The target was a bacterial DNA (cytosine-5-)-methyltransferase, or possibly one domain of it.

Target sequence: MTALGKVLRKRPTDAEKLLWKQLRLKQIEGFKFRRQQPIDNYIVDFVCFEKRIVIEVDGGQHATQSEDDIARDTYLRRQEFKVLRFWNNEVLQNINGVLEVIRESCLSPAP

Starting nanobody, numbered sequentially along the chain: DVQLVESGGGLVNPGGSLRLSCAASGRLFGFASFGWFRQAPGKEREFVVAIDRAGRTQDAVSLEGRFTISRDNAKNTVYLQINSLRPEDTAVYYCASTYTGGRPRYDDEITYDYWGQGTLVTVSS

All structures and effects on binding reported here came from computation, not experiment.

The first variant swapped Tyr99 to Arg in the binder's CDR3, where the tyrosine lay against target Val101 and Glu104. Against the parent sequence, meaning the best design so far, it lost on predicted affinity. No reliable bound arrangement emerged. Arginine might have paired with the glutamate, but its flexible, charged side chain probably covered the valine less well than a ring.

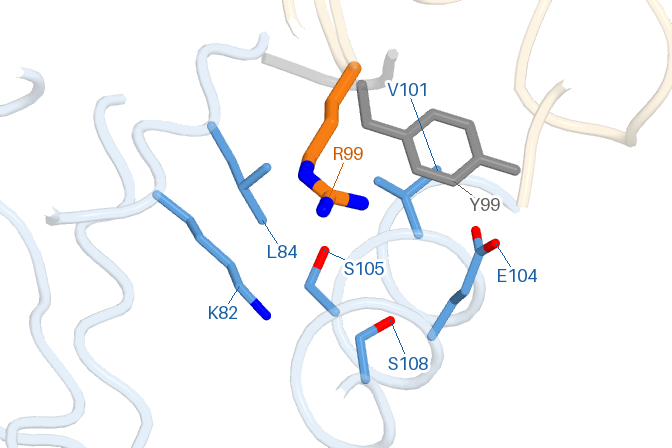
Tyr99 to Arg near target Lys82, Leu84, Val101 and Glu104, with the old side chain gray, the new one orange and target residues blue. These views use one predicted model apiece and draw its polar contacts as dashes; the description keeps to bonds found in a majority of the models.

The same binder position was next changed from Tyr99 to Asn, again removing the ring beside target Val101 and Glu104. The predicted verdict was an impaired binder, with no dependable placement on the target. Since a long charged residue and a short neutral one had both fallen short, the site seemed to need a broad nonpolar surface.

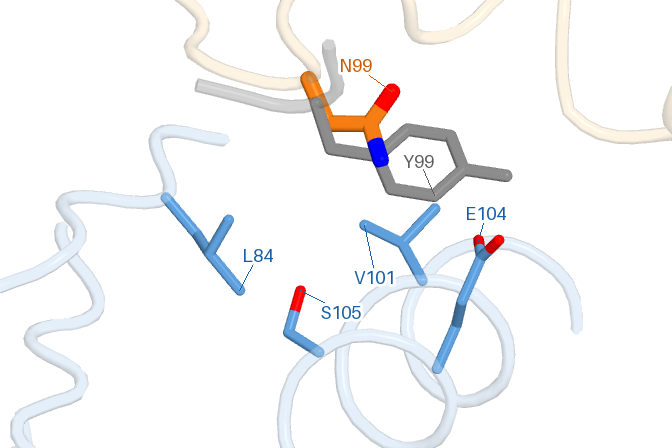
Tyr99 to Asn, with target Leu84, Val101, Glu104 and Ser105.

In CDR1, the swap of Leu28 to Thr altered a residue resting on target Glu100 and Val101. Predicted affinity was higher than for the parent sequence. Threonine kept those contacts and also reached target Glu104, forming a hydrogen bond. Its methyl and hydroxyl groups plausibly suited this partly nonpolar, partly acidic stretch of helix. Elsewhere, binder Tyr99 gained packing on target Leu84 and a backbone hydrogen bond with Arg85, while binder Ile110 met target Arg77. Thr28 was carried forward.

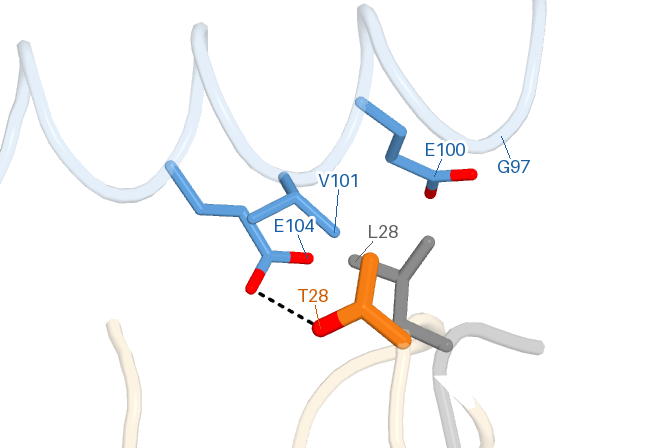
Leu28 to Thr, with target Gly97, Glu100, Val101 and Glu104.

The swap of Asp113 to Ser changed a CDR3 residue that now formed a salt bridge with target Arg77 and leaned on Lys82. This variant lost to the parent sequence on modelled affinity. Serine only grazed Lys82, and the backbone of binder Thr111 lost its hydrogen bond to Arg77. Removing a negative charge beside these basic residues was a likely cause.

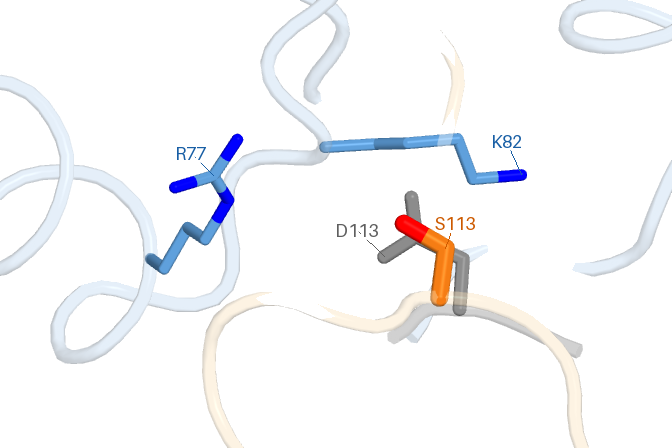
Asp113 to Ser, with target Arg77 and Lys82.

The swap of Gly101 to Ala added a methyl group where the CDR3 backbone was hydrogen-bonded to that of target Arg85. The computed verdict was an improved binder. Alanine preserved the bond and nestled against target Arg85, Phe86 and Trp87. Filling a small space, and perhaps stiffening the loop, apparently outweighed the loss of the bonds from binder Thr111 and Asp113 to target Arg77. Ala101 joined the parent sequence.

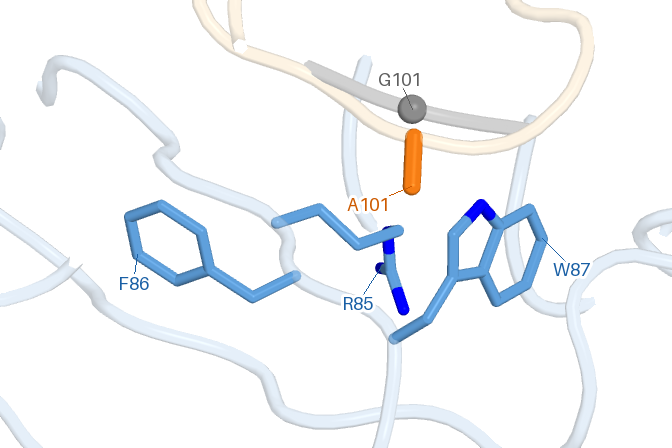
Gly101 to Ala, with target Arg85, Phe86 and Trp87.

The next variant combined Phe31 to Tyr in CDR1 with Ala101 to Leu. The phenylalanine had sat against target Phe86, Glu90, Gly97, Val98 and Val101, and the alanine against Arg85, Phe86 and Trp87. Predicted affinity was far lower, and the complex could not be modelled with confidence. Leucine may have overfilled the alanine's space, or the new hydroxyl may have been hard to bury, but the two effects could not be separated.

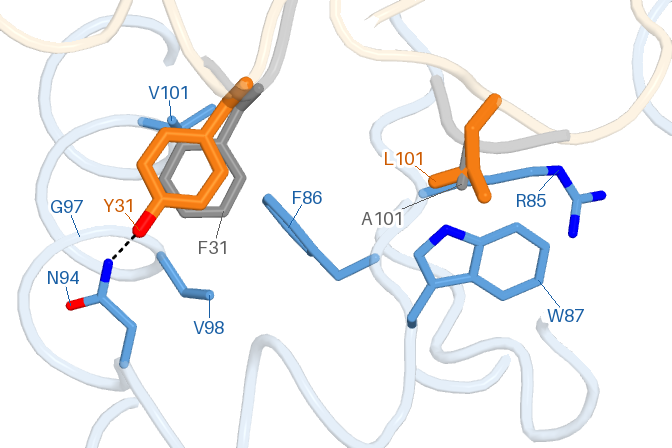
Phe31 to Tyr and Ala101 to Leu, with target Arg85, Phe86, Trp87, Gly97, Val98 and Val101.

A single swap, Phe31 to Val, put a smaller residue on the largely nonpolar patch around target Phe86, Val98 and Val101. It lost heavily to the parent sequence on predicted affinity and yielded no convincing complex. Being hydrophobic was evidently not enough, probably because valine could not span the surface that the ring had covered.

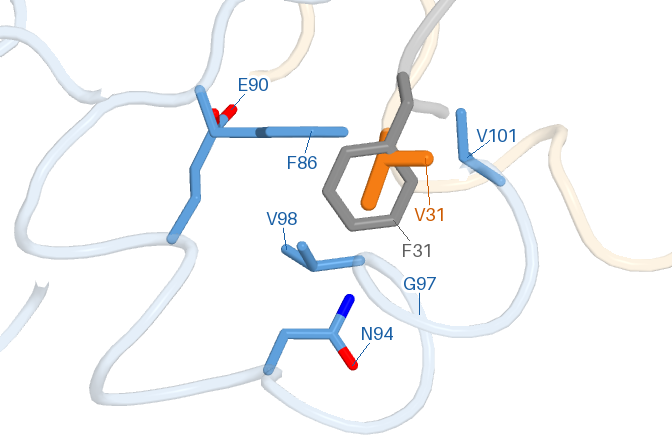
Phe31 to Val, with target Phe86, Glu90, Gly97, Val98 and Val101.

Thr100 to Glu and Gly102 to Lys together placed charges in CDR3. The threonine had only brushed target Asp73, Arg77, Val83 and Arg85, and the glycine Gln65 and Trp87. The prediction was a severely impaired binder. The new glutamate formed a salt bridge with target Arg77 and touched Lys82, but the new lysine brought a like charge close to that same arginine. The binder shifted, its Thr28 leaving target Glu104 and its Tyr99 leaving Leu84. Contacts gained elsewhere, including a salt bridge from binder Asp113 to target Lys82, apparently did not compensate, although neither swap could be blamed individually.

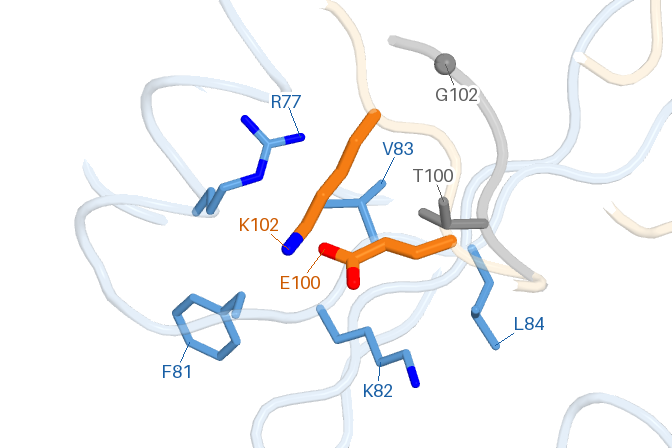
Thr100 to Glu and Gly102 to Lys, with the earlier binder laid onto the new pose beside target Arg77, Phe81, Lys82, Val83 and Leu84.

The swap of Phe31 to Asp replaced the binder's ring with a carboxylate among target Phe86, Glu90, Val98 and Val101. Expected affinity was much lower, and the binder found no well-defined position. Aspartate probably sacrificed the nonpolar packing while also being costly to strip of water near the acidic Glu90.

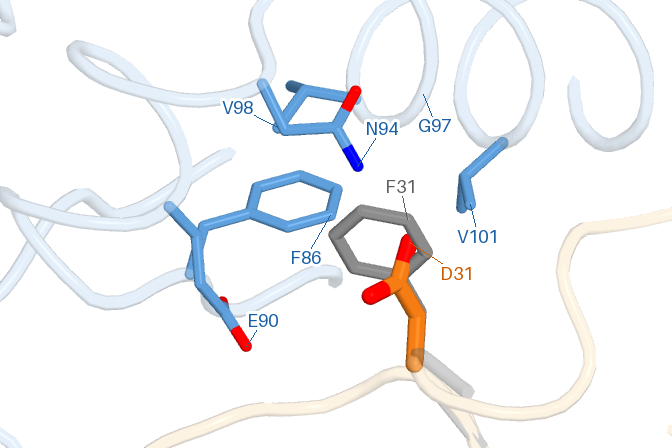
Phe31 to Asp, laid onto the earlier design's pose, with target Phe86, Glu90, Val98 and Val101.

The swap of Asp113 to Trp revisited a binder residue that by now only rested against target Lys82. The variant lost to the parent sequence on computed affinity. Tryptophan also lay on Lys82. The backbone of binder Val2 gained a hydrogen bond to target Glu104, while binder Thr28 lost its packing there. These contacts did not clearly explain the result, but the losses with both serine and tryptophan suggested that a negative charge helped here even without a salt bridge.

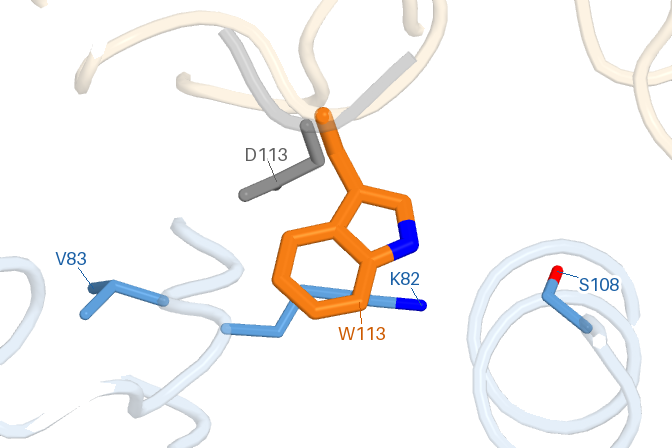
Asp113 to Trp, with target Lys82, Val83 and Ser108.

Phe31 to Trp was paired with Thr100 to Trp, enlarging both the ring on the target's Phe86 patch and the residue that skimmed Asp73, Arg77, Val83 and Arg85. The modelled verdict was a greatly impaired binder. Trp31 retained the phenylalanine's partners, and Trp100 pressed against target Asp73, Arg77 and Arg85. Binder Thr111 and Asp113 regained their bonds to target Arg77, while binder Arg105 left target Ile70. The contacts did not account for so large a drop, though either bulky ring might have introduced strain.

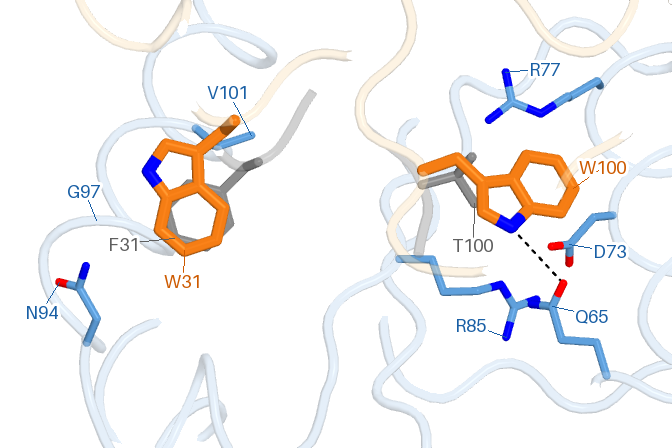
Phe31 to Trp and Thr100 to Trp, with target Asp73, Arg77, Arg85, Gly97 and Val101.

Another variant joined Phe31 to Ile, on the patch around target Phe86 and Val101, with Ala101 to Pro, opposite target Arg85. Predicted affinity fell far below that of the parent sequence, and no trustworthy structure was obtained. Isoleucine lacked the flat ring, and proline lacked the amide hydrogen often needed for backbone pairing. Either could have been responsible.

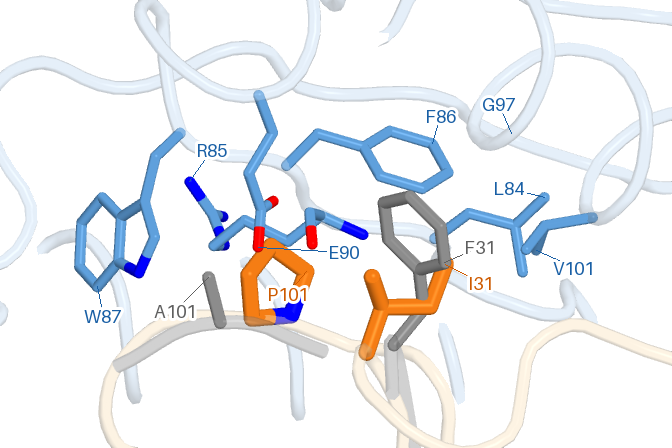
Phe31 to Ile and Ala101 to Pro, laid onto the earlier design's pose, with target Arg85, Phe86, Trp87 and Val101.

Thr98 to Val and Tyr106 to Phe each removed a hydroxyl from CDR3. The threonine had made only glancing contact with target Arg77, and the tyrosine had no persistent partner. This variant won against the parent sequence on predicted affinity. Val98 lightly touched target Arg77 and Val83, while Phe106 still made no lasting contact. Binder Thr111 recovered its backbone hydrogen bond to Arg77, and binder Arg53 lost its bond to the backbone of target Arg85. The contacts explained little, so the gain may have come from the shape of the loop. Both swaps were kept, with neither credited alone.

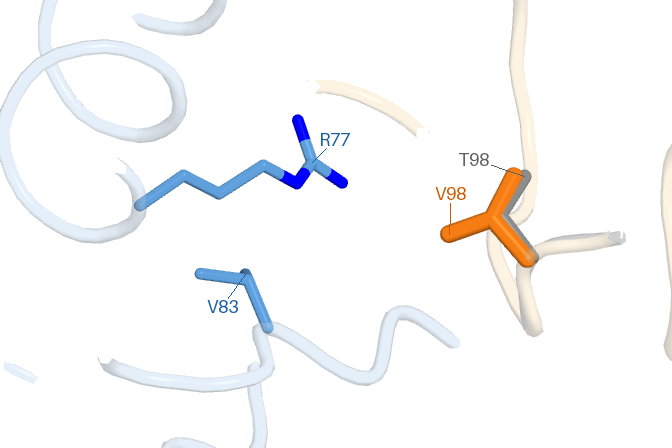
Thr98 to Val, with target Arg77 and Val83.

Phe31 to Tyr was then combined with Gly102 to Phe, changing the binder's ring on the Phe86 patch and the glycine that grazed target Gln65 and Trp87. The predicted verdict was an impaired binder. Tyr31 hydrogen-bonded to target Asn94 and kept most of the old packing, but lost Val98. Phe102 lay against target Gln65, Asp69, Asp73 and Arg85, polar company for a nonpolar ring. Tyrosine could thus fit at position 31, which suggested a role for binder Leu101 in the earlier pairing, although the parent sequences differed. Either swap could have caused the present loss.

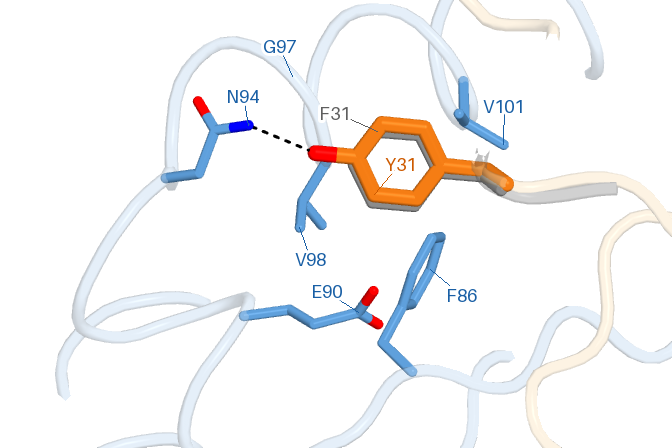
Phe31 to Tyr, with target Phe86, Glu90, Asn94, Val98 and Val101.

Phe31 to Asn and Thr100 to Asp changed the binder's contact with the Phe86 patch and its light touch on target Arg77 and Arg85. Computed affinity was far lower, and the mode of binding was left uncertain. Aspartate might have suited the arginines, but its effect was not isolated. Given the results with valine and aspartate at position 31, losing the ring was probably sufficient.

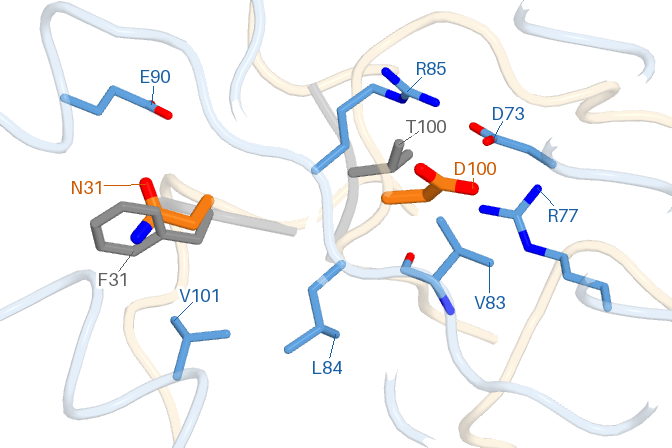
Phe31 to Asn and Thr100 to Asp, laid onto the earlier design's pose, with target Arg77, Arg85, Glu90 and Val101.

Phe31 to Ser was combined with Tyr99 to His. The phenylalanine had covered the Phe86 patch, while the tyrosine touched target Leu84 and Val101 and hydrogen-bonded to Glu104 and the Arg85 backbone. The variant lost to the parent sequence by a wide margin on predicted affinity and gave no credible complex. Both swaps reduced the nonpolar surface facing target Val101, a likely cause, though histidine was never assessed alone.

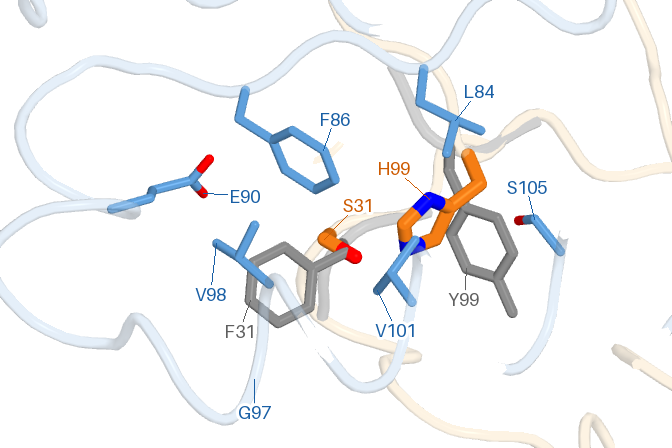
Phe31 to Ser and Tyr99 to His, laid onto the earlier design's pose, with target Leu84, Phe86, Val98 and Val101.

The best design overall carried Leu28 to Thr, Thr98 to Val, Gly101 to Ala and Tyr106 to Phe. It was predicted to bind far better than the starting nanobody, with a confidently modelled interface.

Final sequence: DVQLVESGGGLVNPGGSLRLSCAASGRTFGFASFGWFRQAPGKEREFVVAIDRAGRTQDAVSLEGRFTISRDNAKNTVYLQINSLRPEDTAVYYCASVYTAGRPRFDDEITYDYWGQGTLVTVSS

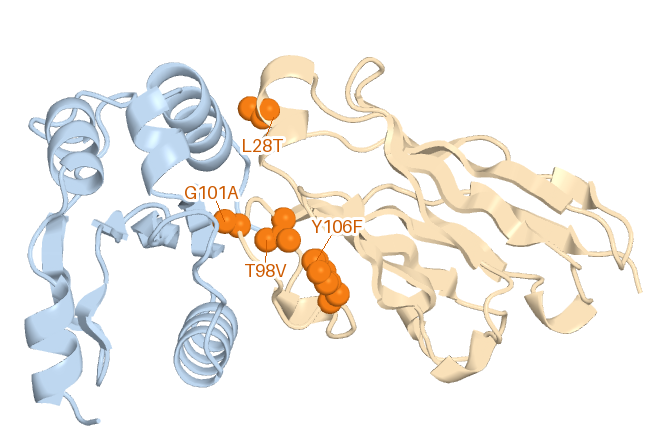
The whole final complex, with the target pale blue, the binder pale orange and the side chains that differ from the start as orange spheres.

For this target, the predictions favored aromatic rings on the nonpolar surface: binder Phe31 against target Phe86, Val98 and Val101, and binder Tyr99 against Leu84 and Val101. They also favored backbone pairing of binder Tyr99 and Ala101 with target Arg85, with the alanine's small methyl group beside Phe86 and Trp87. Around this core, binder Thr28 and Tyr99 hydrogen-bonded to target Glu104, binder Arg27 and Arg53 formed salt bridges with target Glu100 and Glu90 respectively, and the acidic binder Asp113 was preferred beside target Lys82. Binder Val98 and Phe106 were favored as a pair.

The predictions argued against removing the ring at binder position 31 or 99, or replacing Asp113 with a neutral residue. Less certainly, since these swaps came only in pairs, they discouraged larger rings at 31, leucine or proline at 101, and bulky or charged residues at 100 and 102.